# A helical minibinder against the MarR repressor

The target is MarR, a DNA-binding transcriptional repressor from Mycobacteriales. The sequence used here may cover a single domain.

Target sequence: MGSGNTRSSALNSLQAEFRIQAVRTVTFHTAVAARLGITAADLSCLNVLSLEGPRTPGELAARIGITRGGAVTAMLDRLETAGHVHRRRDTADRRRVLVELDAARATELVSPLFQGMGAAVGARLAEYGDAELRLLRDMLAAVNEAAAEAIAELRDGR

The binding site combines a helical surface, rich in alanine and other small residues, with neighboring strands that carry charged side chains. The binder, an 87-residue miniprotein, lays two helices across this site.

Starting binder sequence: SKFKDLSPENKKLVNEAGKLEERYNFAERFLRHAKKRLKEAQEALAKDPDSEDAKEGIARAKKSIRFLENFMKRTKKKYNKVAKKLQ

The predicted pose of the binder on its target:
Amino acid sequence: MGSGNTRSSALNSLQAEFRIQAVRTVTFHTAVAARLGITAADLSCLNVLSLEGPRTPGELAARIGITRGGAVTAMLDRLETAGHVHRRRDTADRRRVLVELDAARATELVSPLFQGMGAAVGARLAEYGDAELRLLRDMLAAVNEAAAEAIAELRDGR
Amino acid sequence: SKFKDLSPENKKLVNEAGKLEERYNFAERFLRHAKKRLKEAQEALAKDPDSEDAKEGIARAKKSIRFLENFMKRTKKKYNKVAKKLQ
């Protein structure tokens, strides 16, 4: 009774915190996009490039959920004009065009907008010991993997 | 010690150190990407010495690497100053 109720309550509260974190993250990214004068979809594109490295326009469209090719082209035109990205031929396959982040724009304009949030979270995490941090890392990695699977299933099963 | 128990001055220093660490880690990730691009462009140039795409790729990657290494050096120096004040 008590052990099962305590575990169920802990799981429910943890899941509630994940939902709050998701809402906060979307709100934060929207505010960053507004400060940069770009859309949330534009910022999602920059985030994918930051995490994964250079990608083709088609790969970016798939990652951020744009289904119309004209929309991704217009997005990339705006981002390149603003100096956030560059397009180049893939040296391994000259038929492919790769989009990549501009290093100076990313490190001097975009990254600083995230550093306040990162510092505040980091200060909270510094209160934990190394074993606790490793547990949290492993748990979050598992949650990220589960989310990736859920996103893929949602997109496939429409 | 817990963040909540820190003096206001030490809270500011912890926040500053965290911002500098985030900037350093971000630049380090980009440096890894730039080094990978340099290697790929050098390999492409070896296969096709007349490739203007490979030559441009090498030049761009080298410029990014120099910028990121300088940025990381300055950021680490600032971080070390803040960390010393917390000791």

In the starting design, binder helix 1 runs from target Ala119 and Gln115 past Ser50 to the strands, while helix 2 meets target Ala103, His86 and Arg94. All structures and binding effects described here are computed, and none is measured. Each mutant is built on and compared with the current lead, the best design up to that point, which at first is the starting design.

## The strands and the rim of the site

The A44L mutant is predicted to bind no differently from the current lead. Binder Ala44, late in helix 1, rests against target Thr91, and leucine keeps that same loop partner. Elsewhere, binder Arg23 gains a hydrogen bond to target Gln115 and binder Phe67 reaches target Thr107, without evident benefit. The replacement is not kept.

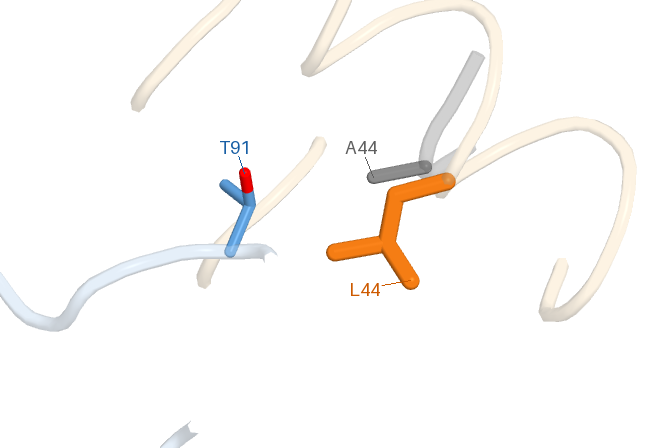
A44L beside target Thr91, with the old side chain in gray, the new one in orange and target residues in blue. The close-ups each come from a single predicted structure, whose polar contacts are dashed; the text follows the consensus of the predictions, so the two can differ.

With K4A/R60V, the binder is expected to bind the target as before. Binder Lys4, in the N-terminal loop, only grazes target Glu127, while Arg60 in helix 2 lies against target His86. Neither shorter side chain holds a lasting contact, which suggests that both original contacts are dispensable. The current lead stands.

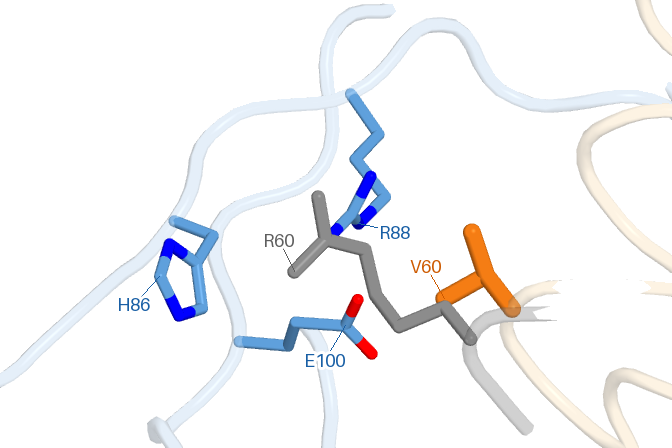
R60V with target His86, Arg88 and Glu100.

As a variant of the current lead, F71G is modelled as an equally effective binder. Binder Phe71 in helix 2 brushes target Thr107, and glycine gives that up. Contacts from binder Arg23 to target Gln115 and from binder Arg60 to target His86 also lapse. The ring appears to add little from the rim, and the replacement is not adopted.

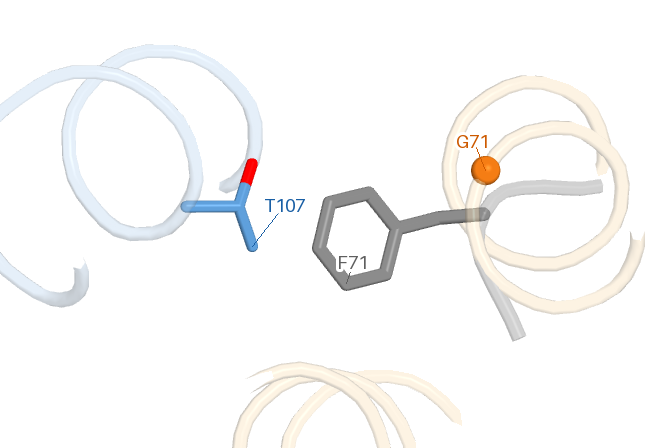
F71G beside target Thr107.

Against the target, the S1M/N15R mutant is computed to perform on par with the current lead. Binder Ser1 has no regular partner, and Asn15 in helix 1 sits just within reach of target Ala119 and Ala123. The mutant cannot be placed reliably on the target, so what methionine and arginine do there is unknown. Neither is carried forward.

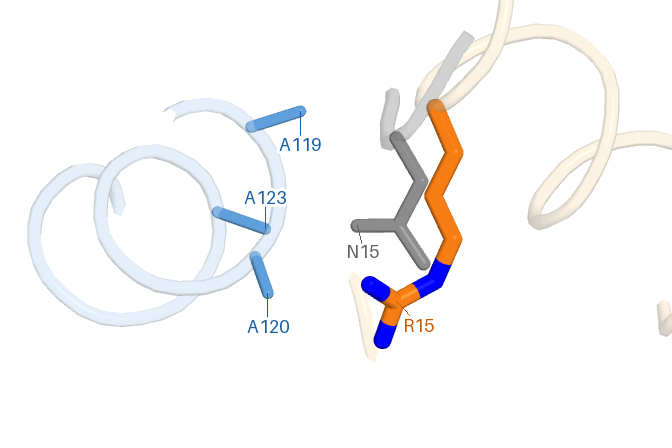
N15R with target Ala119, Ala120 and Ala123.

## Helix 2 opposite target Ala103 and Thr91

L68F is a predicted loss for binding. Binder Leu68 sits against target Ala103, a nonpolar pairing with a very small partner. A rigid phenyl ring may be too bulky for that space, although the mutant's binding geometry is too uncertain to confirm a clash. Leucine stays.

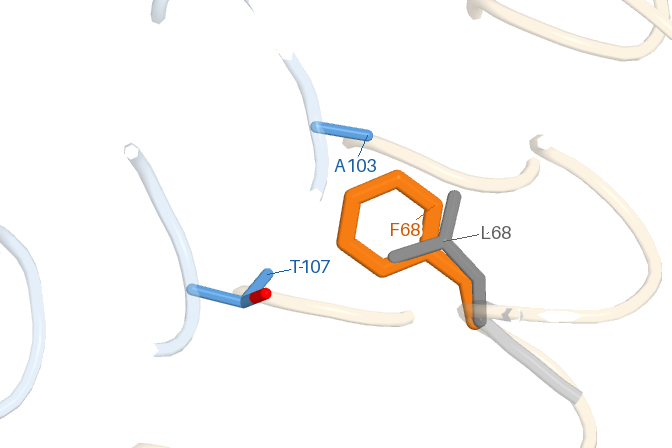
L68F, laid onto the earlier design's pose, with target Ala103 and Thr107.

The A54G mutant is no different from the current lead in computed binding. The methyl group of binder Ala54, early in helix 2, makes only glancing contact with target Thr91, and glycine loses it. Glycine also tends to loosen helices, but no cost shows here. The current lead keeps alanine.

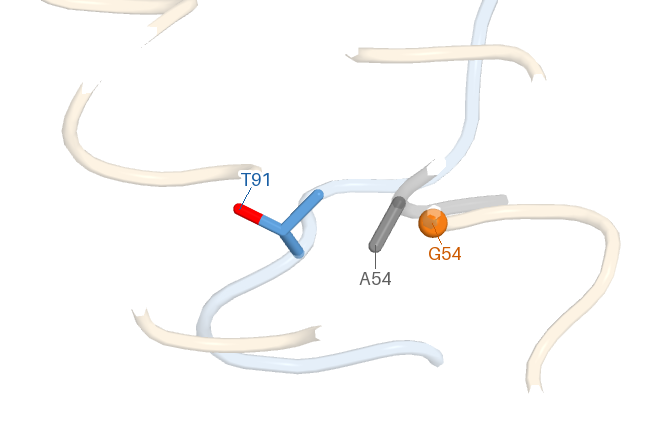
A54G beside target Thr91.

## The target's helical surface

With N15L, the binder is predicted to bind the target more readily. Where binder Asn15 only skims target Ala119 and Ala123, leucine settles against target Ala120. These alanines offer an amide no side-chain hydrogen bonds, so a nonpolar, helix-favoring residue plausibly suits them better. Binder Arg23 also gains a hydrogen bond to target Gln115, while binder Arg37 loses its packing and salt bridge with target Glu100. This mutant becomes the current lead.

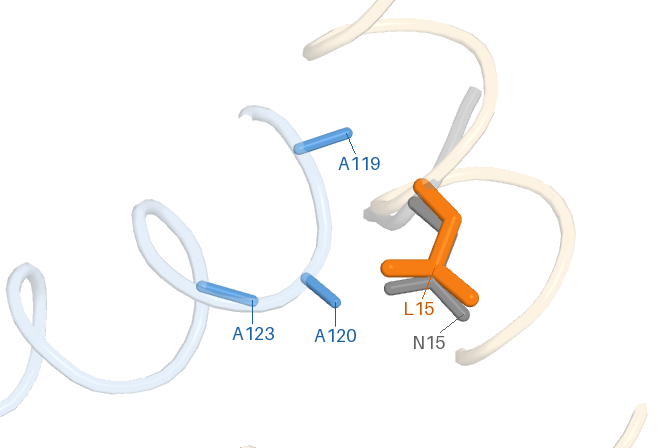
N15L with target Ala119, Ala120 and Ala123.

As a variant of the current lead, L15P/A27L is modelled as a far weaker binder. Both positions lie in binder helix 1, where Leu15 touches target Ala120 and Ala27 has no lasting target contact. Proline lacks the backbone NH that a helix uses for hydrogen bonding, and a leucine at position 27 could crowd the binder's own fold. The mutant has no dependable bound structure, and the blame cannot be assigned to either replacement. Both are dropped.

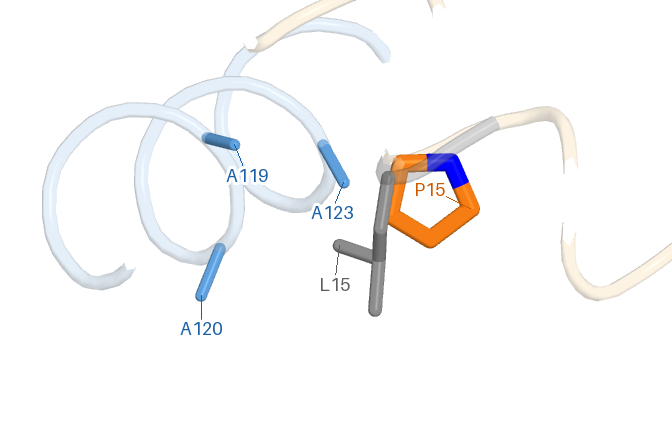
L15P, laid onto the earlier design's pose, with target Ala119, Ala120 and Ala123.

Against the target, the A44H/F67S mutant is expected to perform far worse than the current lead. Binder Phe67 in helix 2 spreads over target Ala104, Thr107 and Glu108, a surface that a small, polar serine could hardly cover. Binder Ala44 touches target Thr91, and since that position tolerates leucine, loss of the phenyl ring is the likelier cause. However, histidine is not tested alone and the mutant's placement is uncertain. Neither replacement is kept.

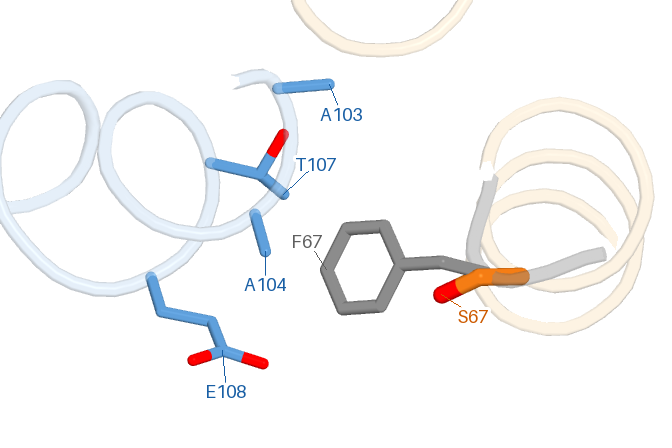
F67S with target Ala103, Ala104, Thr107 and Glu108.

E22Y is a large predicted gain for binding. Binder Glu22 in helix 1 lies over target Gly118 and hydrogen-bonds to the backbone of target Ala119. Tyrosine gives up that bond but covers target Phe114 and Gln115 as well as Gly118. Glycine leaves a shallow hollow on a helix, and a flat ring probably fills it well, with an aromatic neighbor alongside and no charge to bury. Binder Leu15 and Lys19 also gain contact with target Ala119 and Gly116, respectively, and binder Arg23 hydrogen-bonds to the backbone of target Thr107. The current lead now carries N15L/E22Y.

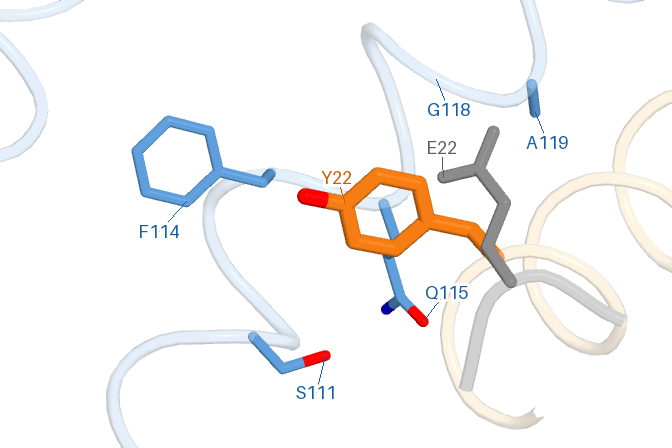
E22Y with target Ser111, Phe114, Gln115, Gly118 and Ala119.

## Helix 2 opposite target Thr107 and Arg88

The L68Q/F71M mutant is indistinguishable from the current lead in predicted binding. At binder position 68, glutamine trades leucine's nonpolar contact with target Ala103 for hydrogen bonds to that residue's backbone and to target Thr107, which it also leans on. Binder Met71 touches Thr107 as Phe71 does. Binder Tyr22 and Phe30 pick up target Ser111 and Ser50, respectively, while binder Arg23 loses its bond to the Thr107 backbone. The new hydrogen bonds may only repay the cost of taking an amide out of water. The pair is not adopted.

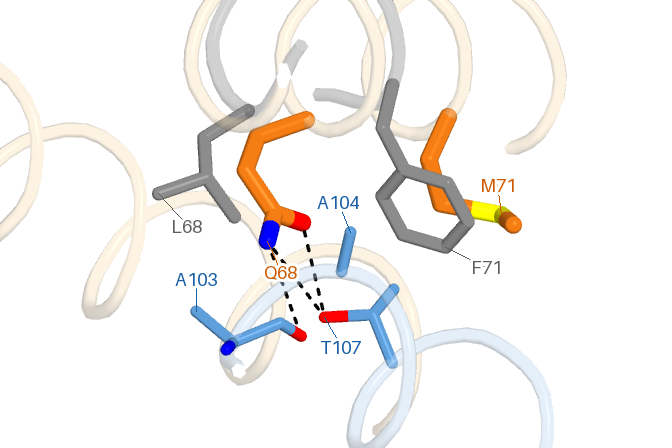
L68Q/F71M with target Ala103, Ala104 and Thr107.

With G57V, the binder is computed to bind the target as before. Binder Gly57 in helix 2 has no regular partner, whereas valine reaches target Arg88 and Thr91. Binder Ala44 loses Thr91 in turn, so contact here may be more redistributed than increased. Glycine remains.

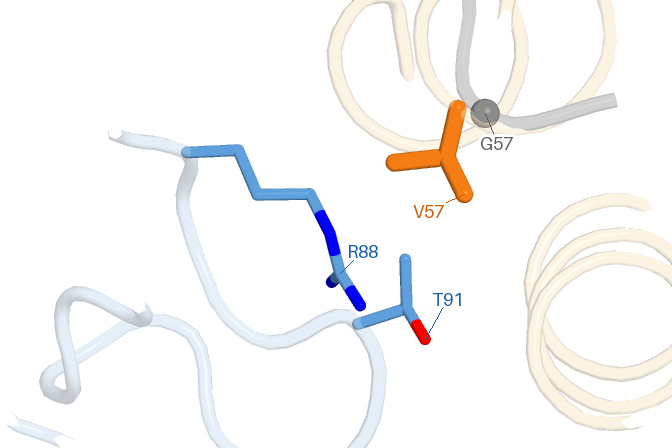
G57V with target Arg88 and Thr91.

## The middle of the site, around target Ser50 and Ala106

As a variant of the current lead, F30Q/S64D is modelled as a stronger binder. Binder Phe30 in helix 1 lies against target Leu101, Ala103 and Ala106, while glutamine instead hydrogen-bonds to the side chain and backbone of target Ser50. In binder helix 2, Asp64 rests on target Ala103, which Ser64 scarcely reaches.

Nearby, binder Arg29, His33 and Arg37 gain contact with target Leu51, Glu52 and Pro54, respectively, and Arg37 moves away from the like charge of target Arg88. Better polar pairing and less repulsion could explain the gain, but neither replacement can be credited alone. Both join the current lead.

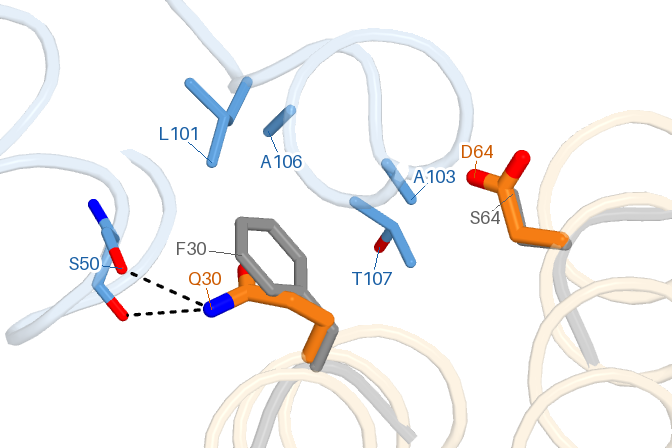
F30Q/S64D with target Ser50, Leu101, Ala103, Ala106 and Thr107.

Against the target, the F3L/H33L mutant is predicted to perform on par with the current lead. In the binder's N-terminal loop, Leu3 preserves both the contact of Phe3 with target Ala123 and its backbone hydrogen bond to target Glu127. Binder His33 hydrogen-bonds to the backbone of target Ser50 and Gly53 and touches Glu52 and Gly53, whereas leucine merely touches Gly53. Binder Arg29 and Gln30 also lose hydrogen bonding to target Ser50, while binder Phe26 gains contact with it. The contacts do not explain why these losses cost so little. The current lead is unchanged.

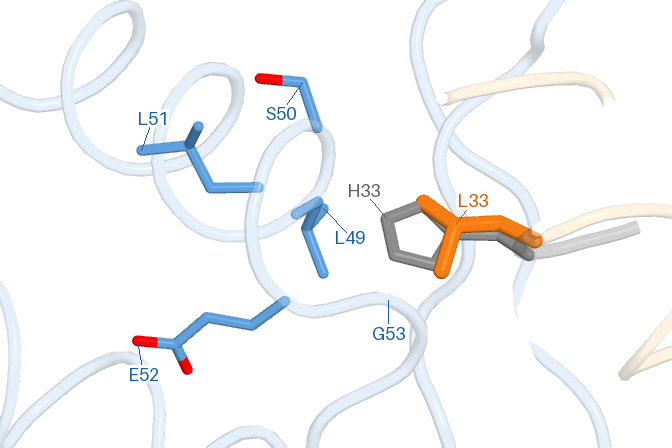
H33L with target Leu49, Ser50, Leu51, Glu52 and Gly53.

F26A is computed to be binding-neutral. Binder Phe26 in helix 1 covers target Ala106, Thr107 and Ser111, and alanine retains only a faint contact with Ser111. The contacts alone would suggest a loss, so a central, well-seated ring is not necessarily an essential one. The replacement is not carried forward.

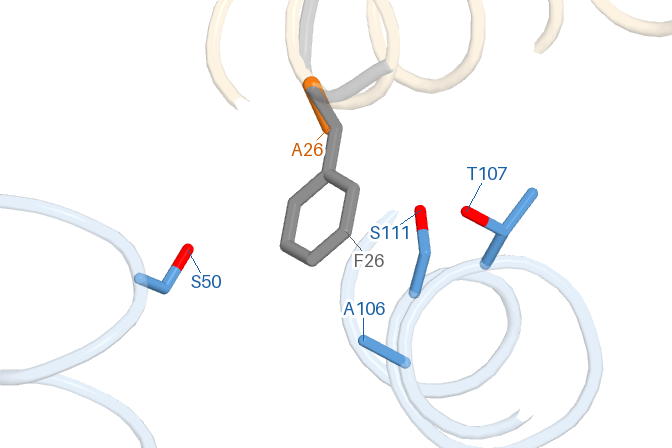
F26A with target Ser50, Ala106, Thr107 and Ser111.

## The whole interface

The best design overall carries N15L/E22Y/F30Q/S64D. It is predicted to bind far better than the starting design, and its interface is modelled with confidence.

Final binder sequence: SKFKDLSPENKKLVLEAGKLEYRYNFAERQLRHAKKRLKEAQEALAKDPDSEDAKEGIARAKKDIRFLENFMKRTKKKYNKVAKKLQ

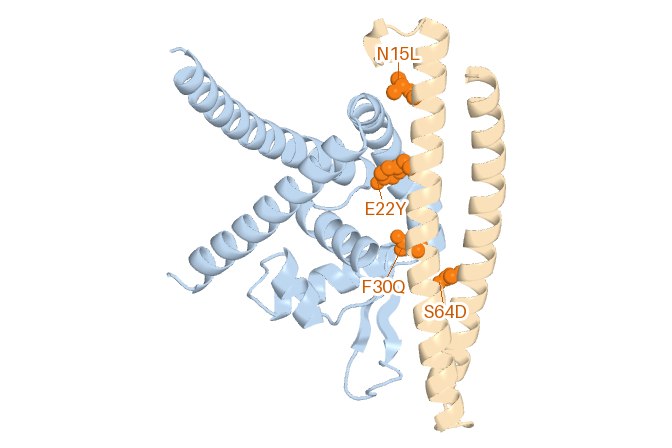
The final complex, with the target in pale blue, the binder in pale orange and the side chains that differ from the start as orange spheres.

The predictions favor a binder that covers the alanines and glycines of the target's helical surface. The clearest preferences are for tyrosine at binder position 22, over target Phe114, Gln115 and Gly118, and for a nonpolar helix former such as leucine at position 15, beside target Ala119 and Ala120. Binder Phe67, across target Ala104, Thr107 and Glu108, looks worth keeping, though the evidence comes from a double replacement. In the middle of the site, the predictions favor binder Gln30 and Asp64 together, with the amide hydrogen-bonding to target Ser50 and the aspartate against target Ala103.

Binder positions 3, 4, 26, 33, 54, 60 and 71 tolerate the replacements tried, and extra nonpolar bulk at 44 or 57, near target Thr91, brings no predicted benefit. Binder position 68 accepts leucine, or glutamine alongside Met71, but disfavors phenylalanine. The predictions argue most strongly against proline at 15 combined with leucine at 27, and against serine at 67 combined with histidine at 44.